Designing a minibinder against a plant mRNA-decapping enzyme-like protein

The binder covers a mixed surface on its target, an mRNA-decapping enzyme-like protein from Mesangiospermae. A target helix presents hydrophobic side chains between positively charged arginines, while neighboring strands and loops add polar groups, a tyrosine and another arginine. The binder has 79 residues in three helices, and its third helix makes most of the contacts.

Target sequence: MSQTGKLMPNLDRNSTKVLNLTVLQRMDPFIEEILITAAHVTFYEFNIDLNQWSRKDVEGSLFVVKRNTQPRFQFIVMNRRNTDNLVENILGDFEFELQAPYLLYRNAAQEVNGIWFYNFRECEEVANLFNSQMWVVGVLFGRPIEELFP

Starting binder sequence: SIMTLEELLEEFERLKKNGASLEEFEKLAEALDEFIEQFEKEMDNMDEEERDLETSNSNALFQVIQYDIKEAEEKERRQ

Predicted structure:
Amino acid sequence: MSQTGKLMPNLDRNSTKVLNLTVLQRMDPFIEEILITAAHVTFYEFNIDLNQWSRKDVEGSLFVVKRNTQPRFQFIVMNRRNTDNLVENILGDFEFELQAPYLLYRNAAQEVNGIWFYNFRECEEVANLFNSQMWVVGVLFGRPIEELFP
Amino acid sequence: SIMTLEELLEEFERLKKNGASLEEFEKLAEALDEFIEQFEKEMDNMDEEERDLETSNSNALFQVIQYDIKEAEEKERRQ
């Protein structure tokens, strides 16, 4: 939670988390907390016709967040190249597969995306959060990962 | 000389406190762009923890400045 009225604290880790939450809440006031942060990711989309990955214009810090209304869970990329942030709902049929340093998933538009993590340990941490958080707060995914990518 | 991220954050706070003009926020955005450009050239040579922290802070600062620029632009349109 925010401890002060100060919008822009110093650069230590706690201050950074407060700043990021403040920014996220300005964009979406229903965001309650940051569950995990990945400092640097880039996105790719899979072209089914060409059987190839291509770069999406999405790069920056990734946050898995909890909201106090529906949808309860999202991940958000604060795009460093422009102001068009990526927002993905994490719903009961959210499909993902860990292929470190990538996390593959299918979005609501049925596109298959790959998230490349600069820090591969963050890729594993996000995947672990998806597994443990969904299980703890209810069955959003109850299926083996291989069923998500036929 | 390129401002450090800490200097940029302090300047932003000063501008917010003093009710800064659109032009002042736009100048700060340019200074942040210079920081980000230099930072991106140096990222691969930085300590991983420091890199990740500066990435998060610079992205957050970028977002709040752009929000305040939009607010200032809208205020000028109404006046």
């Amino acid at each position: 939670m925010s401890q002060t009225g100060k919008l822009m604290p110093n650069l230590d880790r706690n201050s950074t988390k407060v700043l990021n939450l403040t920014v996220l809440q300005r964009m979406d006031p229903f965001i309650e907390e940051i569950l995990i942060t990945a400092a640097h990711v880039t996105f790719y989309e899979f072209n089914i016709d060409l059987n190839q990955w291509s770069r999406k214009d999405v790069e920056g810090s990734l946050f898995v967040v909890k909201r106090n209304t529906q949808p309860r869970f999202q991940f958000i990329v604060m795009n460093r190249r422009n102001t068009d942030n990526l927002v993905e709902n994490i719903l009961g049929d959210f499909e993902f597969e860990l292929q470190a340093p990538y996390l593959l998933y299918r979005n609501a538009a049925q596109e298959v995306n790959g998230i490349w993590f600069y820090n591969f340990r963050e890729c594993e941490e996000v995947a672990n959060l998806f597994n443990s958080q969904m299980w703890v707060v209810g069955v959003l995914f109850g299926r083996p990962i291989e069923e998500l990518f036929p | 000389s390129i401002m450090t991220l800490e200097e940029l954050l302090e300047e932003f706070e000063r501008l917010k406190k003093n009710g800064a003009s659109l032009e002042e926020f736009e100048k700060l955005a340019e200074a942040l762009d210079e920081f980000i450009e230099q930072f991106e050239k140096e990222m691969d040579n930085m300590d991983e923890e420091e890199r990740d922290l500066e990435t998060s802070n610079s992205n957050a600062l970028f977002q709040v400045i752009q929000y305040d620029i939009k607010e200032a632009e809208e205020k000028e349109r109404r006046q």

Each round makes one or more replacements in the binder, always beginning from the best design so far and using it for comparison. All structures and binding effects here are computed estimates that experiments would have to confirm.

Round 1. Changing leucine 5 to isoleucine leaves predicted affinity about the same. Leu5, in the binder's first helix, rests against target Leu11, which the isoleucine only grazes. Elsewhere, binder Phe62 gains contact with target Arg80 and binder Glu48 loses its hydrogen bond to target Asn119, among other shifts that may cancel out. The starting design stays.

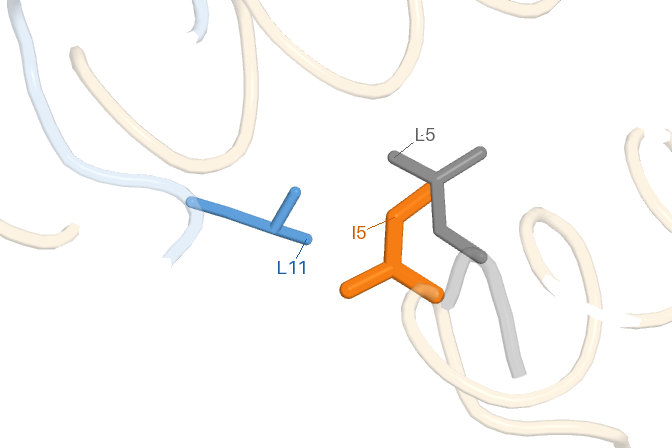
Leucine 5 to isoleucine beside target Leu11, with the old side chain gray, the new one orange and the target blue. Here and below, any dashes link polar atoms that lie close in one sampled model; the text counts only contacts that most of the models share.

Round 2. Glutamine 63 to glycine, glutamine 66 to arginine and tyrosine 67 to phenylalanine are together computed to be unfavorable. In the starting third helix, Gln63 lies against target Val23 and Met78, Tyr67 meets target Arg26, and Gln66 has no steady partner. The variant cannot be placed reliably on the target. Glycine removes a side chain and tends to weaken helices, but its share of the loss is unknown.

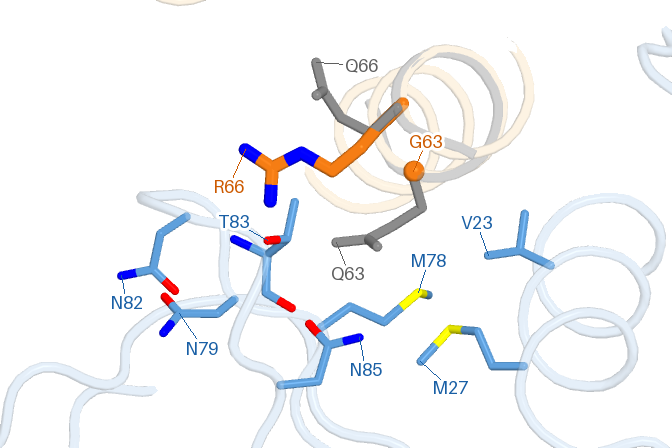
Glutamine 63 to glycine and glutamine 66 to arginine, overlaid on the earlier pose near target Val23, Met78 and Asn85.

Round 3. With phenylalanine 62 to glutamate, predicted affinity decreases sharply. Phe62, on the third helix, only brushes target Asn79, and the variant has no dependable bound structure, so the contacts explain little. A charged group may be a poor substitute for a hydrophobic ring at this spot.

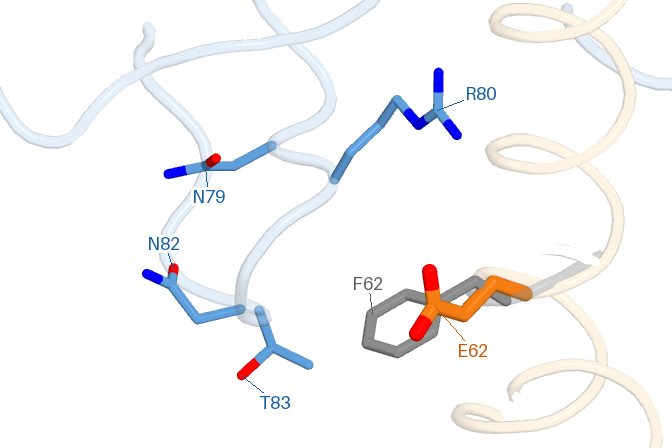
Phenylalanine 62 to glutamate, overlaid on the earlier pose near target Asn79 and Arg80.

Round 4. The combination of leucine 5 to valine, phenylalanine 39 to aspartate and asparagine 59 to methionine greatly underperforms in silico. Beforehand, binder Leu5 contacts target Leu11 and binder Asn59 contacts target Arg80, while Phe39 in the second helix has no lasting target contact. The variant's placement is uncertain. Aspartate might disturb the binder's fold, or methionine might suit the polar surroundings poorly, but these effects cannot be separated.

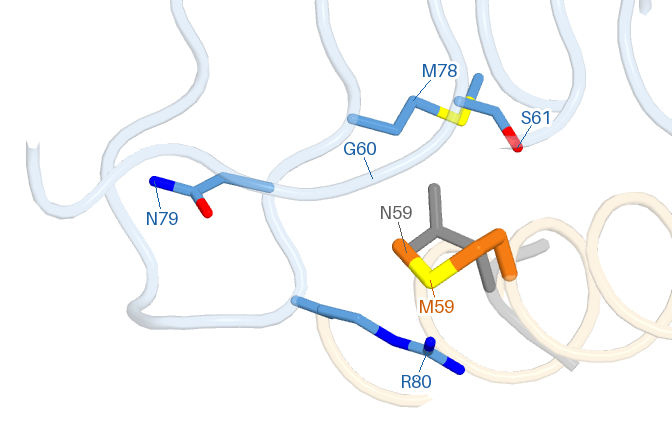
Asparagine 59 to methionine near target Ser61, Met78 and Arg80.

Round 5. Replacing leucine 5 with serine is computed to be neutral. The small polar side chain gives up packing against target Leu11 and just skims that residue and Met8. Binder Thr55 gains contact with target Ala39 and His40, and binder Phe62 with target Arg80. As in round 1, leucine seems dispensable here, and the starting design remains the reference.

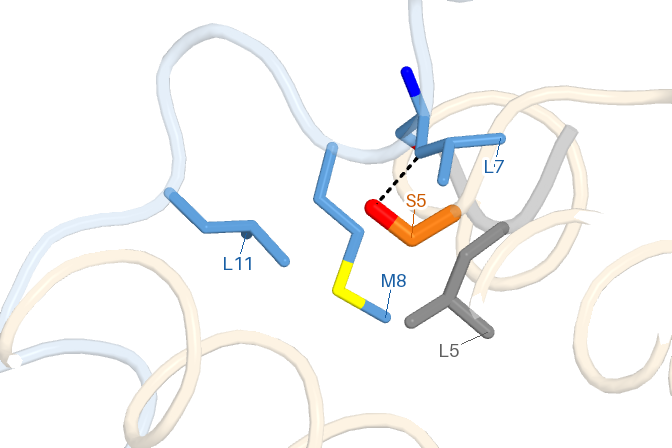
Leucine 5 to serine near target Leu7, Met8 and Leu11.

Round 6. Aspartate 52 to tyrosine is expected to enhance affinity greatly. Asp52, on the third helix, touches target Ala39 but holds its negative charge close to target Glu122. Tyrosine keeps the Ala39 contact and also reaches target Arg13 and Thr37. The gain plausibly comes from removing repulsion while covering more surface with a neutral ring. This variant becomes the best design so far.

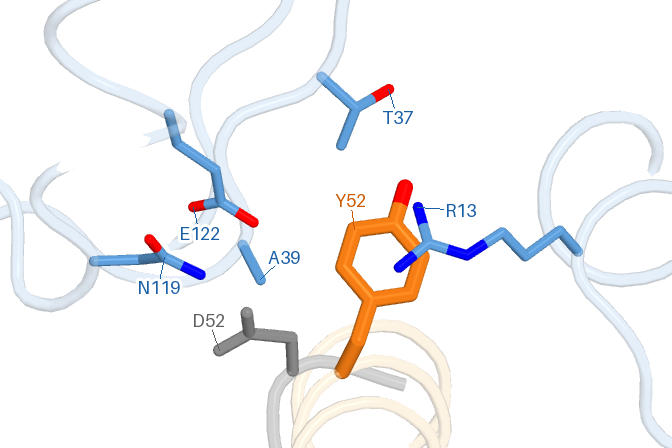
Aspartate 52 to tyrosine among target Arg13, Thr37, Ala39 and Glu122.

Round 7. The methionine 46 to leucine variant is far inferior by the score. Met46 sits in the loop between the binder's second and third helices without a steady target partner, and no trustworthy complex emerges for the variant. Contacts do not explain the loss, though a branched side chain might alter how the loop positions the helices.

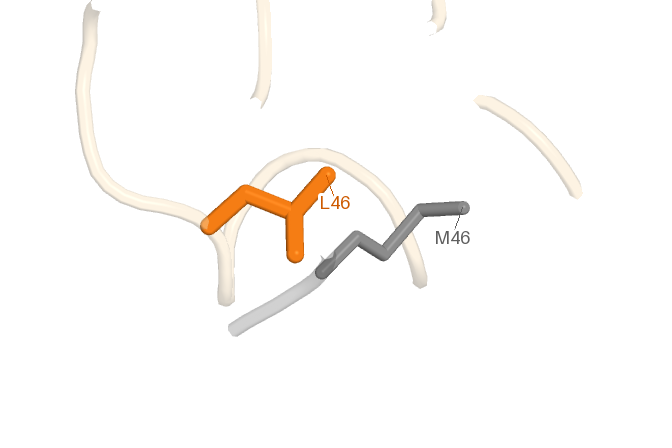
Methionine 46 to leucine, overlaid on the earlier pose, with no target residue close enough to draw.

Round 8. On changing tyrosine 67 to methionine, predicted affinity increases. In the best design so far, this third-helix tyrosine makes only glancing contact with target Arg26, whereas methionine settles against both Arg26 and Met27. Its flexible, nonpolar chain probably fits this patch better than a rigid ring. Binder Val64 also gains contact with target Val23, and binder Glu71 forms a salt bridge with target Arg26. Met67 is carried forward with Tyr52.

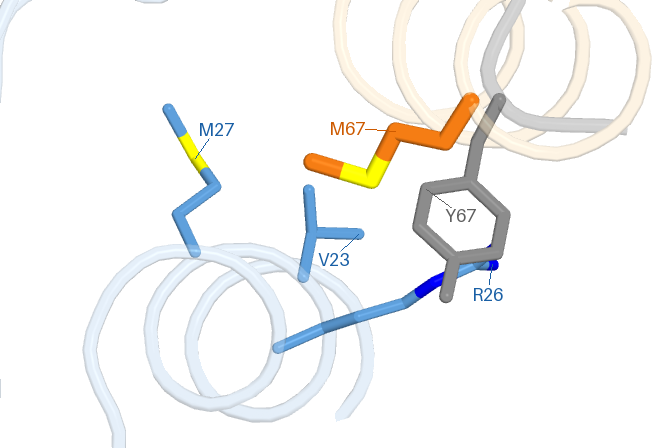
Tyrosine 67 to methionine beside target Val23, Arg26 and Met27.

Round 9. Aspartate 44 to phenylalanine is expected to reduce affinity. Asp44, on the second helix, forms a hydrogen bond with target Tyr118. Phenylalanine lies against the same tyrosine but cannot make that bond, which suggests that the polar interaction is worth more here than nonpolar contact. Aspartate stays.

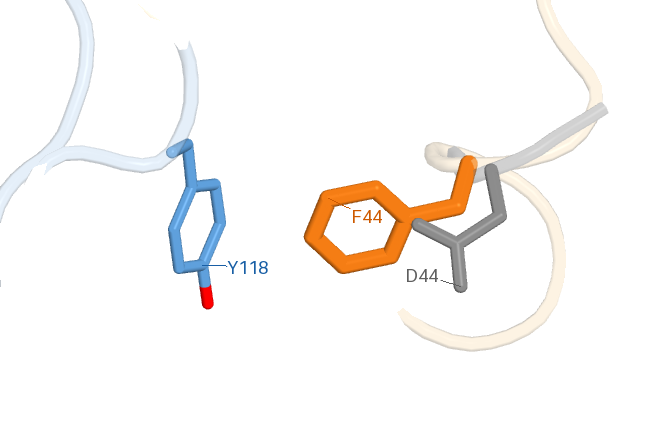
Aspartate 44 to phenylalanine beside target Tyr118.

Round 10. Serine 56 to methionine performs about equally in silico. The third-helix serine forms a hydrogen bond with target Asn20, while methionine instead reaches target Thr16, Thr37, Ala39 and Phe63. Binder Tyr52 gains a hydrogen bond to target Thr37, but binder Asn59 loses one to target Arg80. The added packing may simply offset the polar losses, and serine is retained.

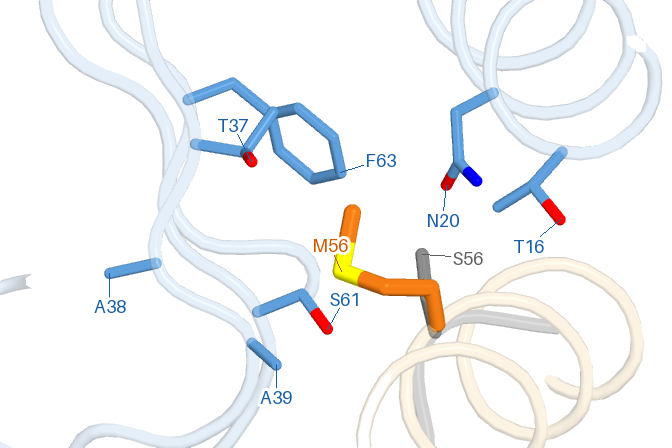
Serine 56 to methionine among target Thr16, Asn20, Thr37, Ala39 and Phe63.

Round 11. With valine 64 to leucine, predicted affinity is essentially unchanged. Both side chains extend from the third helix to rest on target Val23, so the larger one finds no new partner. The replacement is not adopted in this round.

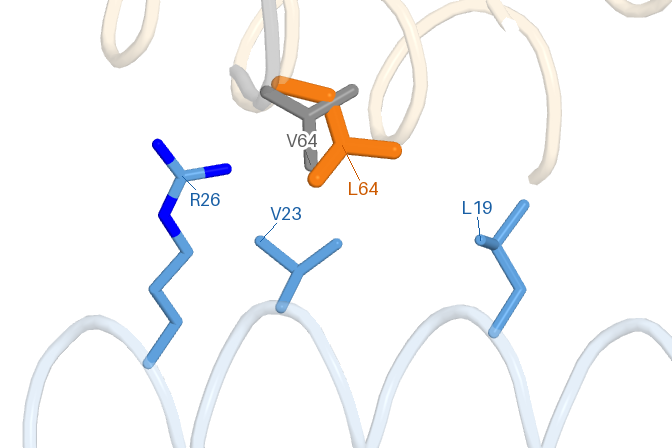
Valine 64 to leucine near target Leu19, Val23 and Arg26.

Round 12. Leucine 53 to serine is computed to be strongly unfavorable. Leu53, on the third helix, nestles against target Leu11, Asp12 and Arg13. Serine instead touches target Asn10 and forms a hydrogen bond with the Leu11 backbone, while binder Asn57 loses both its packing and its hydrogen bond with target Thr16. The new bond apparently cannot make up for leucine's bulk and the neighboring contacts it may support.

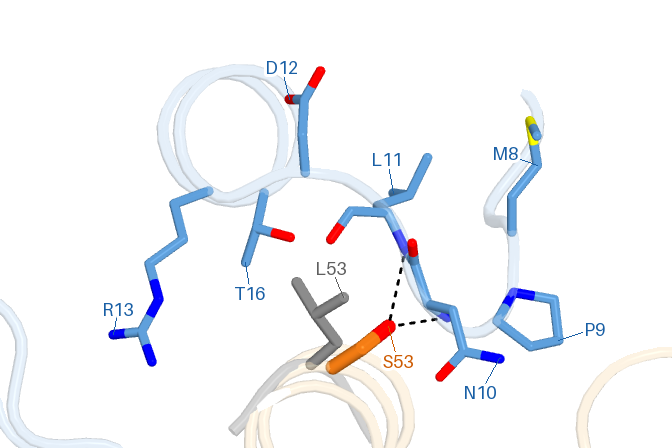
Leucine 53 to serine near target Asn10, Leu11, Asp12 and Arg13.

Round 13. Changing glutamate 6 to leucine gives a comparable design by the score. This first-helix position trades contact with target Pro9 for contact with target Leu11. A more hydrophobic side chain seems to offer no advantage along this target loop, and glutamate stays.

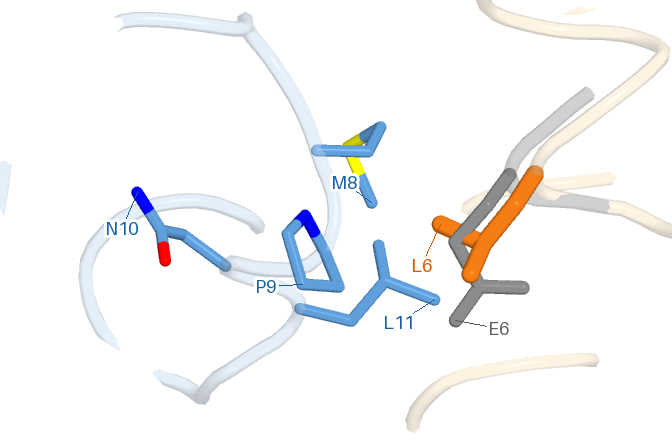
Glutamate 6 to leucine near target Pro9 and Leu11.

Round 14. Together, glutamate 48 to serine, tyrosine 52 to asparagine and asparagine 57 to tryptophan are expected to reduce affinity substantially. All lie on the third helix. Position 48 loses a hydrogen bond to target Asn119 and a salt bridge to target Arg121, and position 52 keeps target Ala39 but loses Arg13. Tryptophan preserves the contacts of Asn57 and adds target Ser15 and Leu19. The losses may outweigh this extra packing, although no single replacement can be blamed.

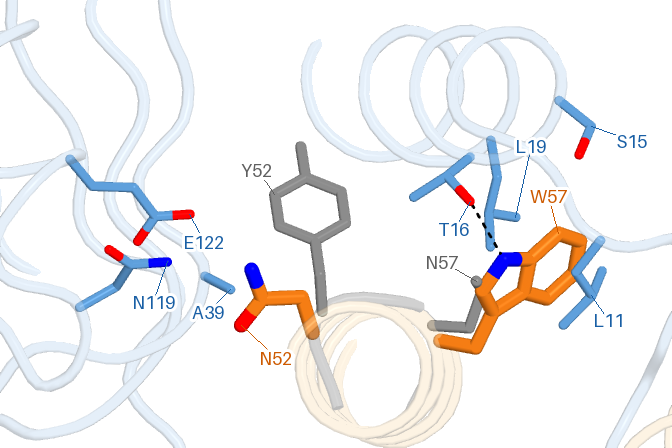
Asparagine 57 to tryptophan and tyrosine 52 to asparagine near target Leu11, Thr16, Leu19 and Ala39.

Round 15. Glutamate 50 to threonine has no clear effect on predicted affinity. Although position 50 belongs to the third helix, neither side chain engages the target consistently, which probably accounts for the tie. Glutamate is kept.

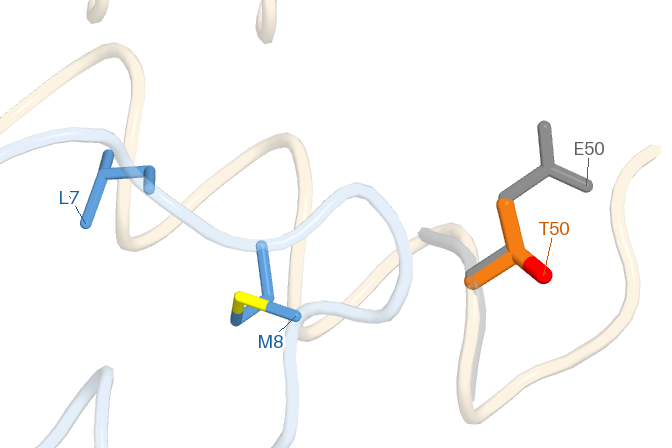
Glutamate 50 to threonine, shown with target Leu7 and Met8.

Round 16. Glutamate 50 to glutamine is computed to be neutral. Glutamine removes the charge while preserving roughly the same shape, and it too lacks a stable target partner. The charge at this position appears to matter little, and the best design so far stands.

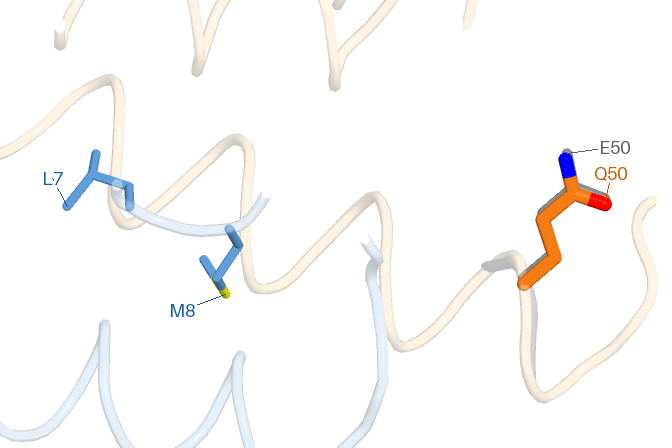
Glutamate 50 to glutamine, shown with target Leu7 and Met8.

Round 17. A variant combining leucine 5 to isoleucine, phenylalanine 12 to tyrosine and valine 64 to leucine outperforms the best design so far in silico. Position 5 still grazes target Leu11, and position 64 still rests on target Val23. In the first helix, Tyr12 lightly touches target Arg26 where phenylalanine had no steady contact, while binder Met67 loses target Met27. These small shifts do not readily explain the gain. Ile5 and Leu64 are each neutral alone in earlier rounds, but Tyr12 is not tested separately, so the credit belongs to the set. All three are carried forward.

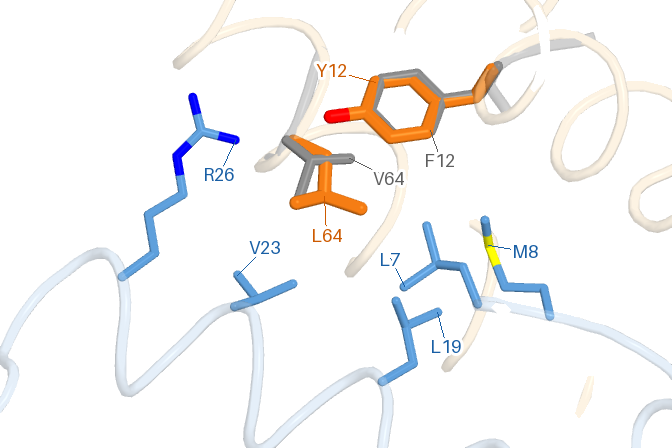
Valine 64 to leucine and phenylalanine 12 to tyrosine near target Leu19, Val23 and Arg26.

Round 18. Glutamate 6 to tryptophan is expected to leave affinity much as it is. In the current design, binder Glu6 lies against target Leu11, and tryptophan contacts target Pro9 instead. As with leucine at this position, exchanging one loop contact for another seems to bring nothing, so the replacement is dropped.

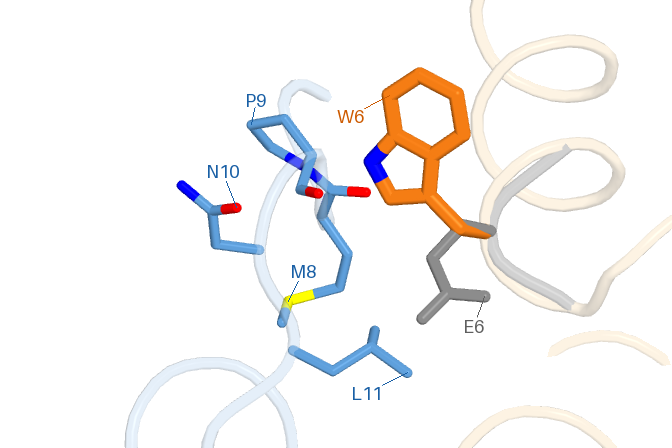
Glutamate 6 to tryptophan near target Pro9 and Leu11.

Round 19. The glutamate 71 to glycine variant is about level by the score. It loses a salt bridge from the third helix to target Arg26, while binder Leu64 gains contact with that arginine. The bridge may be expendable because binder Asp68 also pairs with Arg26, or the new packing may compensate. Glutamate remains.

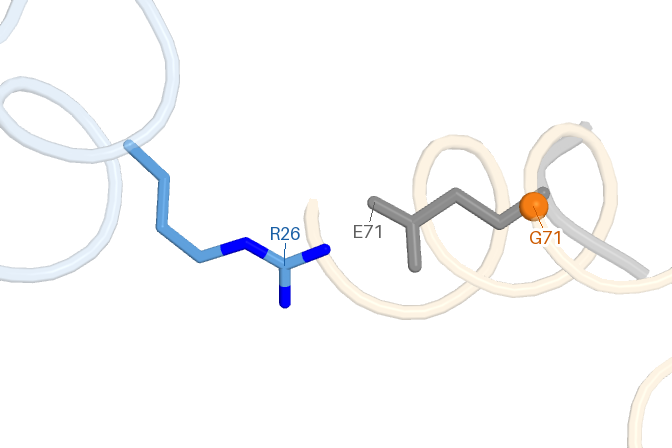
Glutamate 71 to glycine beside target Arg26.

The best design overall comes from round 17 and differs from the start by Ile5, Tyr12, Tyr52, Leu64 and Met67. It is far superior to the starting design by the score, and its interface is predicted with confidence.

Final binder sequence: SIMTIEELLEEYERLKKNGASLEEFEKLAEALDEFIEQFEKEMDNMDEEERYLETSNSNALFQLIQMDIKEAEEKERRQ

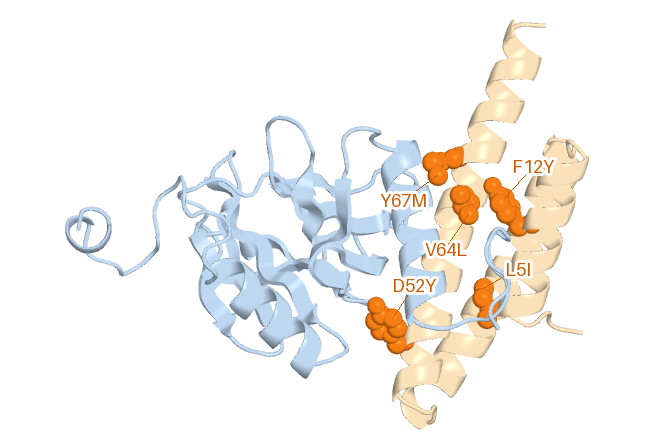
The final complex, with the target pale blue, the binder pale orange and the side chains that differ from the start as orange spheres.

The predictions favor an interface carried by the binder's third helix. The clearest preferences are a neutral aromatic side chain at position 52, against target Arg13 and Ala39, and leucine's hydrophobic bulk at 53, beside target Asp12 and Arg13. Flexible methionine is preferred to tyrosine at 67, near target Arg26, and phenylalanine to glutamate at 62, near target Arg80. Either valine or leucine at 64 covers target Val23.

Polar contacts surround this packing in the final model. Binder Asp44 forms a hydrogen bond with target Tyr118 and is favored over phenylalanine. Binder Asn57 bonds to target Thr16, Asn59 to target Ser61 and Arg80, Gln63 to target Asn79 and Asn85, and Glu48 to target Asn119. Keeping these seems prudent, although they are tested only in combinations. Binder Glu49 and Asp68 supply negative partners for target Arg13 and Arg26, respectively, but their importance is untested.

The predictions argue against placing a negative charge near target Glu122, shrinking binder Leu53 to a small polar residue, or assuming that a residue without target contacts, such as binder Met46, is free to change. Binder positions 5, 6, 50, 56 and 71 tolerate the single replacements tried but gain nothing from them, so added contact alone does not ensure higher predicted affinity.